# Side-chain replacements in a minibinder against Gar1

The target is the H/ACA RNA-protein complex component Gar1 from an unclassified Methanoregula.

Target sequence: MNMVGRAISTFGKRTLIIRCDAAQLPGLYTDVLDRTMKPVGKIVDIFGNVKAPLATVICRDRCTIRPDEKLFSKGQAGAGRERRVYRKRA

Starting binder sequence: MTEEEFIRKELESILRELEKMGDSAKSAIKFVKMLLKELKKDPEDILKNVEEMFKIIAMLIKDAKNQ

Structure prediction before any mutation:
Amino acid sequence: MNMVGRAISTFGKRTLIIRCDAAQLPGLYTDVLDRTMKPVGKIVDIFGNVKAPLATVICRDRCTIRPDEKLFSKGQAGAGRERRVYRKRA
Amino acid sequence: MTEEEFIRKELESILRELEKMGDSAKSAIKFVKMLLKELKKDPEDILKNVEEMFKIIAMLIKDAKNQ
Repeated sequence: MNMVGRAISTFGKRTLIIRCDAAQLPGLYTDVLDRTMKPVGKIVDIFGNVKAPLATVICRDRCTIRPDEKLFSKGQAGAGRERRVYRKRA
Repeated sequence: MTEEEFIRKELESILRELEKMGDSAKSAIKFVKMLLKELKKDPEDILKNVEEMFKIIAMLIKDAKNQ
């Protein structure tokens, strides 16, 4: 289980903004877990400064994550196995 | 004027300024557009985090100007 970032704040019921580590950026659509391995949501956007990136997480349910909580993933590196090479783009 | 209306006006004003900055502000534009969308859906929940909202906006604007 890899740390993907720390919560900054929620906006609305299901939108969570997290700060990521630029050296360990998660992939888009990575499933996000809390410290107890409970599903939180999915990353839908990565934005901000390349040295201090932010990610938008759309939570599965009403988001109860508090500021500074650590967030984790298990599939971020696995999701990167979508090899763009074999997918022939025009 | 309600707090929701005040925040909406501020965000809309900020968005207009950001759109003048062009591509360097695209992260800030995306974030502010998301905030306006959430404010429309869930004003109560958005208003709980107004301080953090504007802190992130300010950071994104500063980053856009440093490009």

All structures and binding effects described here are predicted by computation, and none is measured.

## S27E and M34I

The first mutant alters binder helix 2, where S27 rests on target F47 and hydrogen-bonds to the target G48 backbone, and M34 contacts target T15. At first pass, the pair seems to hurt predicted binding severely. No reliable bound arrangement emerges, and the starting design remains the reference, the best design so far. Glutamate may be too large for the serine's site, but its effect cannot be separated from that of M34I.

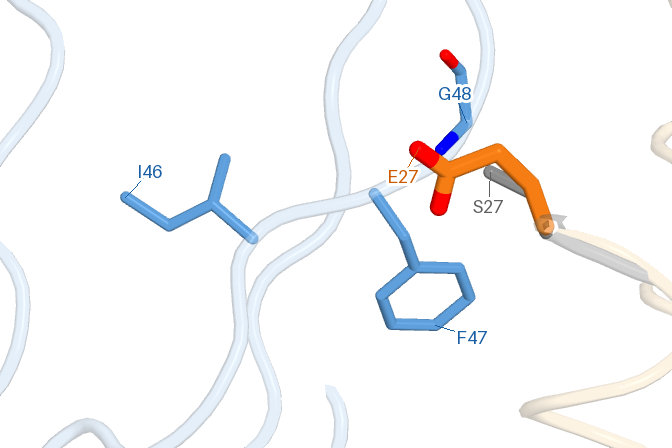
S27E overlaid on the earlier design's pose, with the old side chain gray, the new one orange and target I46, F47 and G48 blue. These views use one predicted model apiece and draw its polar contacts as dashes; the discussion ignores those that don't recur across predictions.

## E52L and D63A

In binder helix 3, E52 lies against target S9, while D63 touches and hydrogen-bonds to target N49. In the E52L/D63A mutant, predicted recognition of the target is far poorer than in the reference. The binder cannot be placed with confidence. Alanine cannot form the aspartate's hydrogen bond, a plausible cause, although either replacement could contribute.

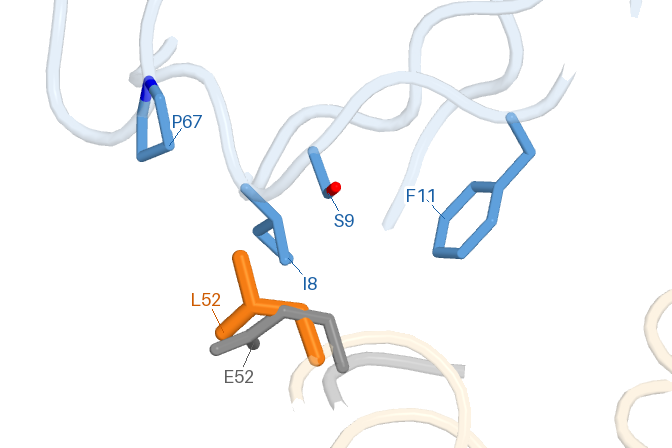
E52L with target I8, S9, F11 and P67.

## D45N

Binder D45, in helix 3, sits against target G12. Relative to the reference, D45N is predicted to disfavor complex formation strongly. The mutant has no well-defined binding mode. Asparagine is similar in size but neutral, which suggests that the negative charge matters, perhaps because target K13 is nearby.

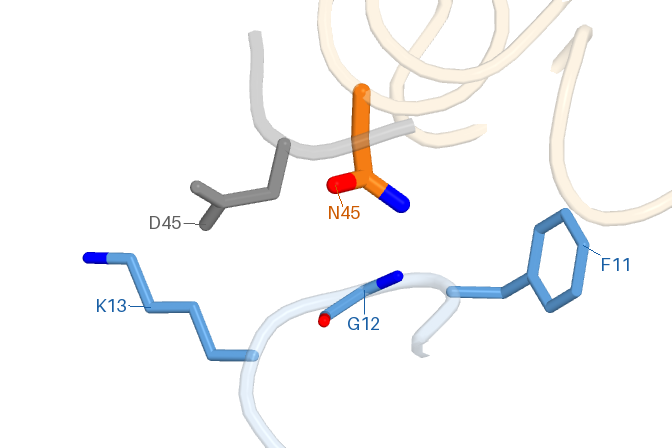
D45N with target F11, G12 and K13.

## F31Y

Binder F31, in helix 2, packs against target F11, I17 and F47. For F31Y, the computed call is far worse. Its contacts cannot be assigned reliably, but the added hydroxyl is probably costly to bury among these nonpolar side chains.

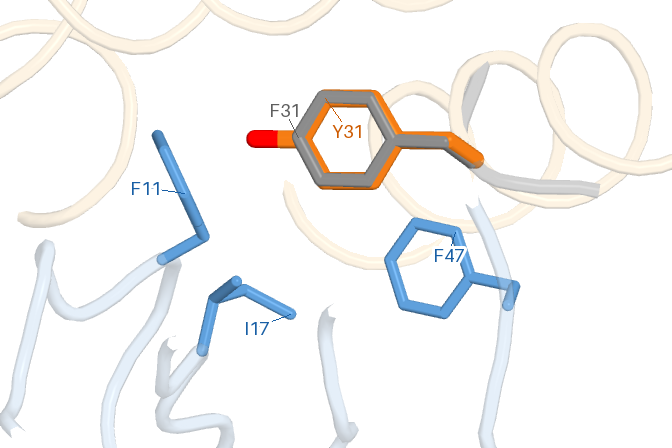
F31Y overlaid on the earlier design's pose, with target F11, I17 and F47.

## M59W

Binder M59, in helix 3, contacts target L54. Assuming the binder acquires M59W, the complex is expected to be less stable. The bound position becomes uncertain, possibly because a large, rigid indole cannot fit where flexible methionine does.

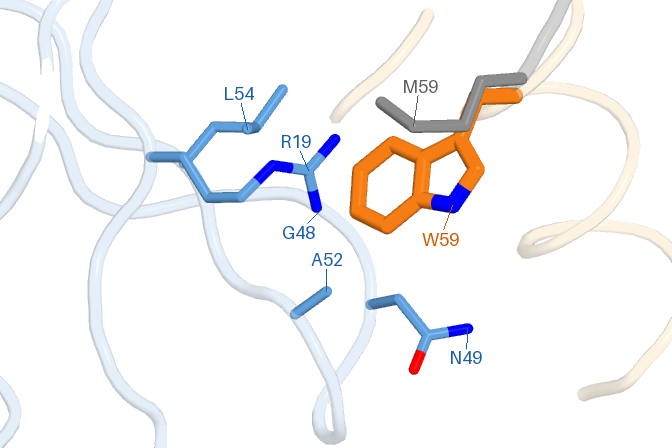
M59W with target R19, G48, N49, A52 and L54.

## I46V

Binder I46, early in helix 3, touches target F11 and G12. In terms of predicted binding, the I46V mutant is greatly improved, and it becomes the reference. V46 keeps the contact with target F11 but loses that with G12. Elsewhere, binder E38 gains packing against target F11 and T15, and binder D42 gains a hydrogen bond to the target K13 backbone. Shortening the side chain by one carbon may let this region settle closer to the target.

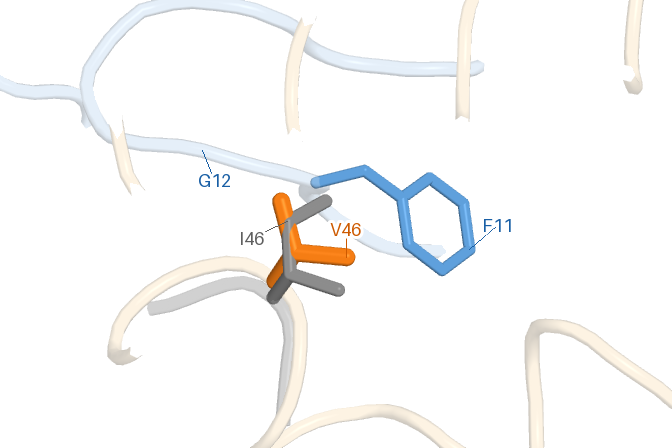
I46V with target F11 and G12.

## D45E

In the new reference, binder D45 touches target G12 and K13, shares a backbone-to-backbone hydrogen bond with G12, and forms a salt bridge with target R62. On a quick reading of the prediction, D45E seems binding-neutral, and it is not kept. E45 preserves the packing and salt bridge without the backbone bond. Together with D45N, this suggests that charge matters more here than length.

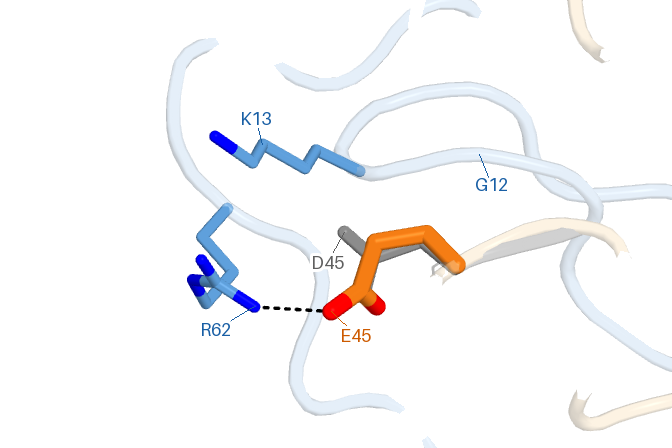
D45E with target G12, K13 and R62.

## K30R and D42E

Binder K30, in helix 2, contacts target D45 and forms a salt bridge with it. Binder loop residue D42 touches target G12 and K13 and hydrogen-bonds to the latter's backbone. In the K30R/D42E mutant, modelled recognition of the target is improved over the reference, and both replacements are carried forward with I46V.

R30 retains the salt bridge and adds a hydrogen bond to the target I46 backbone, while E42 reproduces the aspartate's contacts. Arginine's additional hydrogen-bond donors may explain the gain, but neither replacement is tested alone.

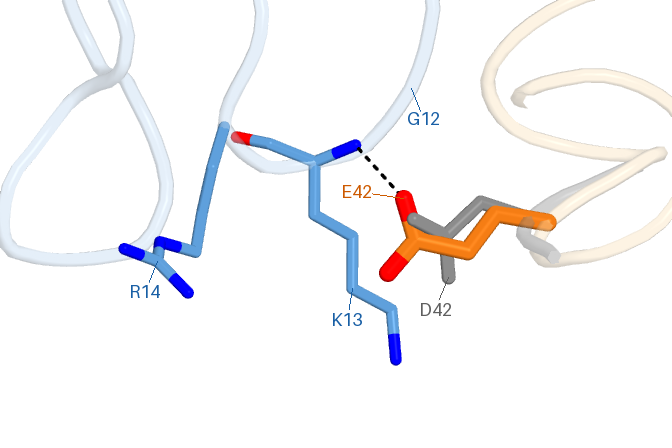
D42E with target G12, K13 and R14.

## E38K and E42R

Binder E38, in helix 2, leans on target F11, and loop residue E42 engages target G12 and K13. Relative to the reference, E38K with E42R seems to disfavor complex formation sharply in the model. No dependable complex is obtained. Reversing both charges near target K13 and R14 probably introduces repulsion.

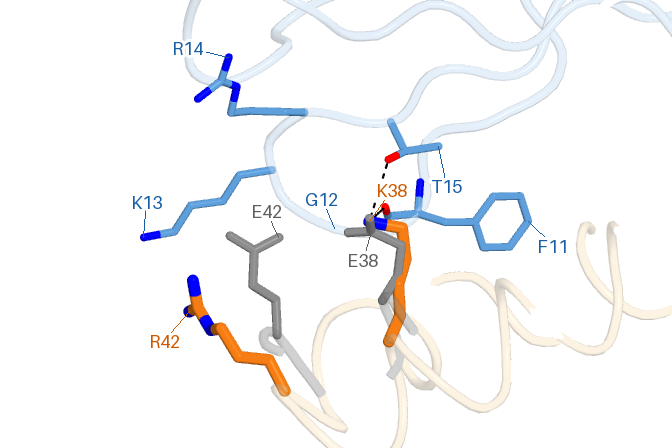
E38K and E42R with target F11, G12, K13, R14 and T15.

## M34A and N49F

Binder M34 contacts target T15. Binder N49, in helix 3, hydrogen-bonds to target S9 and T10, including the T10 backbone, and touches target F11. The predicted verdict on M34A with N49F is much worse, and the binder's placement is unresolved. Phenylalanine cannot supply those hydrogen bonds and alanine offers less packing surface, so either could be responsible.

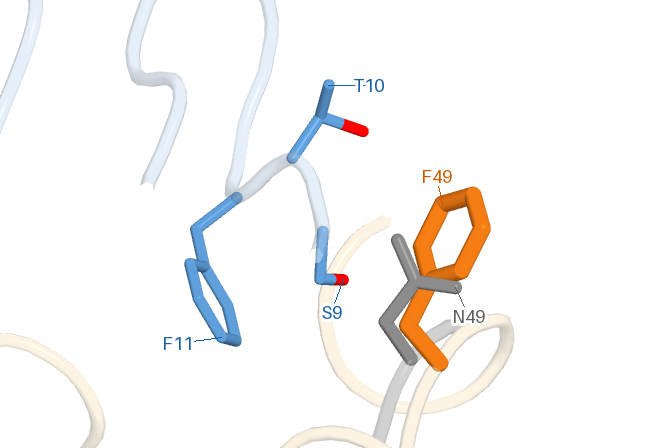
N49F with target S9, T10 and F11.

## L18V and E52V

Binder L18, in helix 1, has no persistent target contact, whereas E52 meets target S9. If the binder acquires L18V and E52V, the complex is expected to be about as stable as before, and neither is retained. V18 likewise lacks a steady contact, and V52 still meets target S9, an interaction that apparently needs no charge.

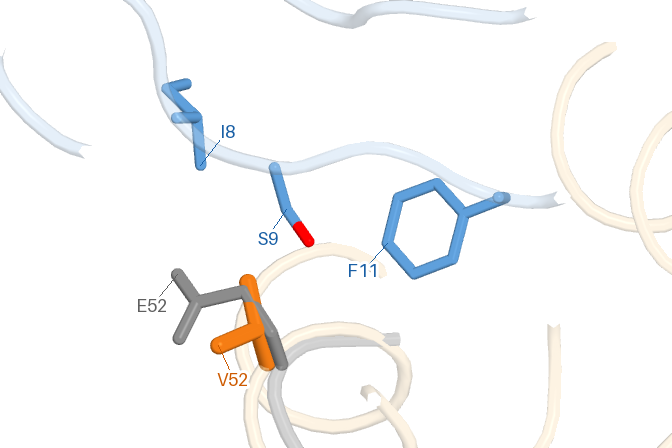
E52V with target I8, S9 and F11.

## D45E in the K30R/D42E/I46V background

Binder D45 still contacts target G12, K13 and R62 in this reference. As for predicted binding, the D45E mutant is essentially unchanged, so the reference stands. The backbone bond to target G12 again disappears, while the packing and the salt bridge to target R62 persist and seem to suffice.

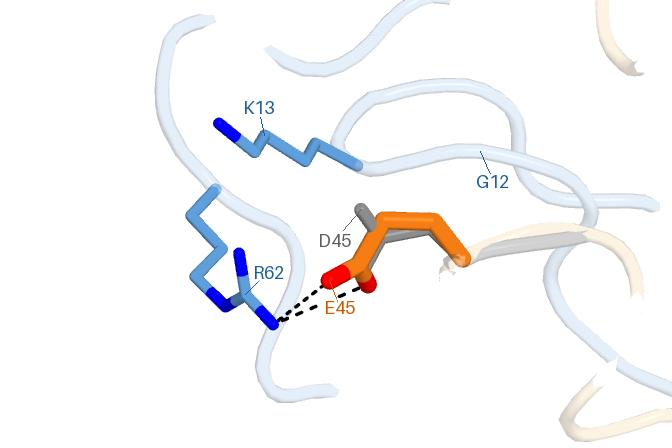
D45E beside target G12, K13 and R62.

## M34L and D45E

This mutant pairs M34L, at the binder's contact with target T15, with D45E, beside target G12, K13 and R62. At first pass, the computed effect seems neutral, and the pair is not adopted. L34 touches target T15, and E45 keeps its packing and salt bridge but lacks the backbone bond. Each presumably preserves enough of the original chemistry.

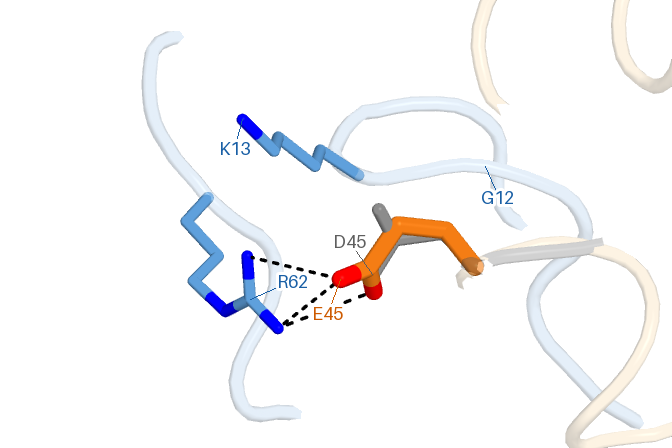
D45E and target residues G12, K13 and R62.

## I56H

Binder I56, in helix 3, rests against target I8 and F11. In the I56H mutant, computed recognition of the target is much poorer than in the reference. No convincing docked structure results. A polar imidazole is probably a poor match for this hydrophobic patch.

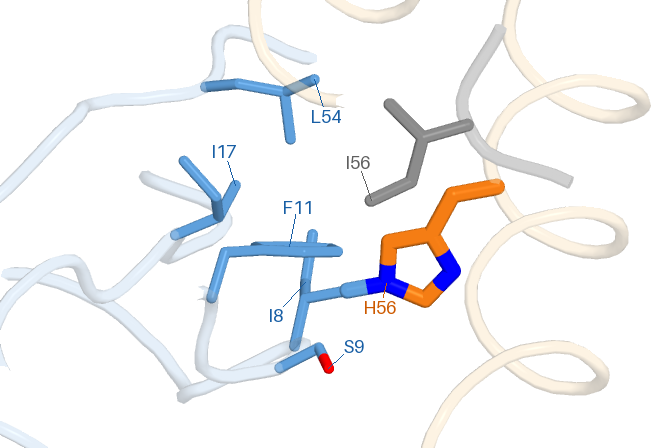
I56H with target I8, S9, F11, I17 and L54.

## M34L

Binder M34, which touches target T15, is now replaced alone. Relative to the reference, M34L is predicted to leave complex formation about the same, and methionine stays. Leucine maintains the contact, suggesting that a nonpolar side chain of similar size can serve here.

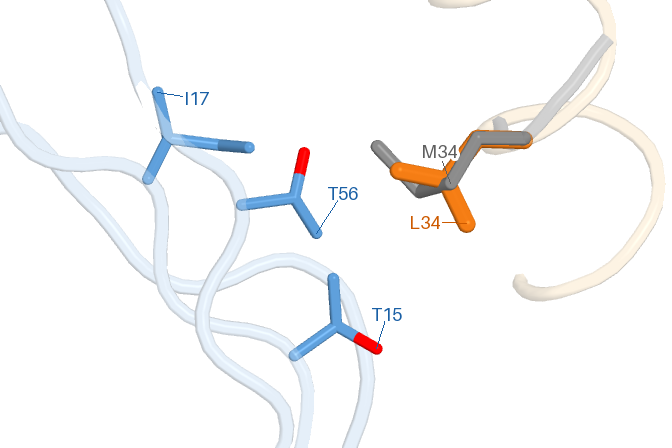
M34L with target T15, I17 and T56.

## E38F and N49L

Binder E38 and N49 both touch target F11, and the asparagine also hydrogen-bonds to target S9 and T10. For E38F with N49L, the computed call is far worse. The interface cannot be modelled with confidence. As with N49F, lost hydrogen bonds are a likely cost, although both mutants carry a second replacement that could share the blame.

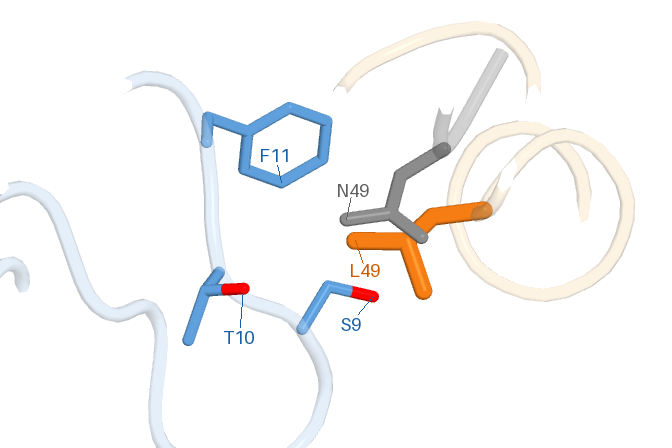
N49L with target S9, T10 and F11.

## E52A

Binder E52 packs against target S9. Assuming the binder acquires E52A, the complex is predicted to be about as stable as before, and the reference is kept. A52 only grazes target S9 and F11, so the original contact appears dispensable. This points toward D63A as the cause of the E52L/D63A loss, without isolating it.

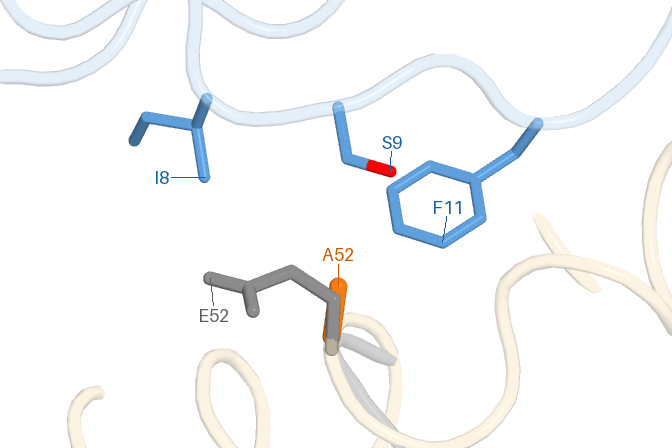
E52A with target I8, S9 and F11.

## The K30R/D42E/I46V design

The best design overall carries K30R, D42E and I46V. It is predicted to bind far better than the starting design, through a confidently modelled interface.

Final binder sequence: MTEEEFIRKELESILRELEKMGDSAKSAIRFVKMLLKELKKEPEDVLKNVEEMFKIIAMLIKDAKNQ

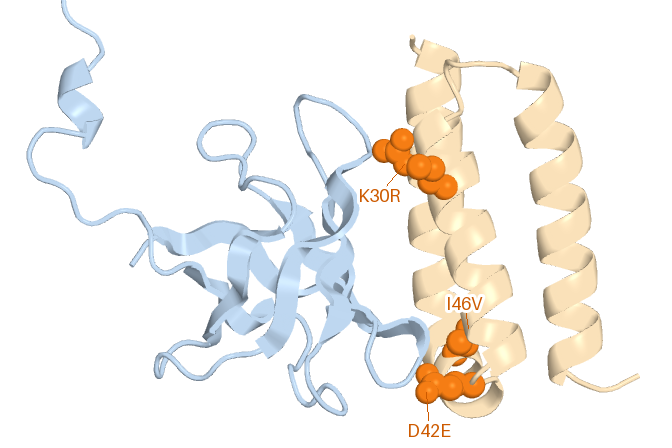
The whole final complex, with the target pale blue, the binder pale orange and the side chains changed by K30R, D42E and I46V as orange spheres.

## What the predictions favor

The predictions favor a nonpolar face on binder helices 2 and 3. Binder F31, L35, V46, M53 and I56 surround target F11, binder F31 and L60 cover target F47, and binder M59 meets target L54. Valine is strongly preferred to isoleucine at binder position 46, whereas F31Y, I56H and M59W argue against adding polarity or bulk to this face.

Around it, the favored design places hydrogen-bonding side chains: binder S27 at the target G48 backbone, binder N49 at target S9 and T10, and binder D63 at target N49. Binder R30 reaches both target D45 and the target I46 backbone. Evidence for these four positions comes only from double mutants.

Near target K13 and R62, the predictions favor acidic binder residues at positions 42 and 45. They disfavor neutralizing position 45 with asparagine, making 38 and 42 both basic, and the combinations that put a hydrophobic residue at 49. There is more freedom at binder position 34, which accepts leucine, and at 52, which accepts alanine or valine.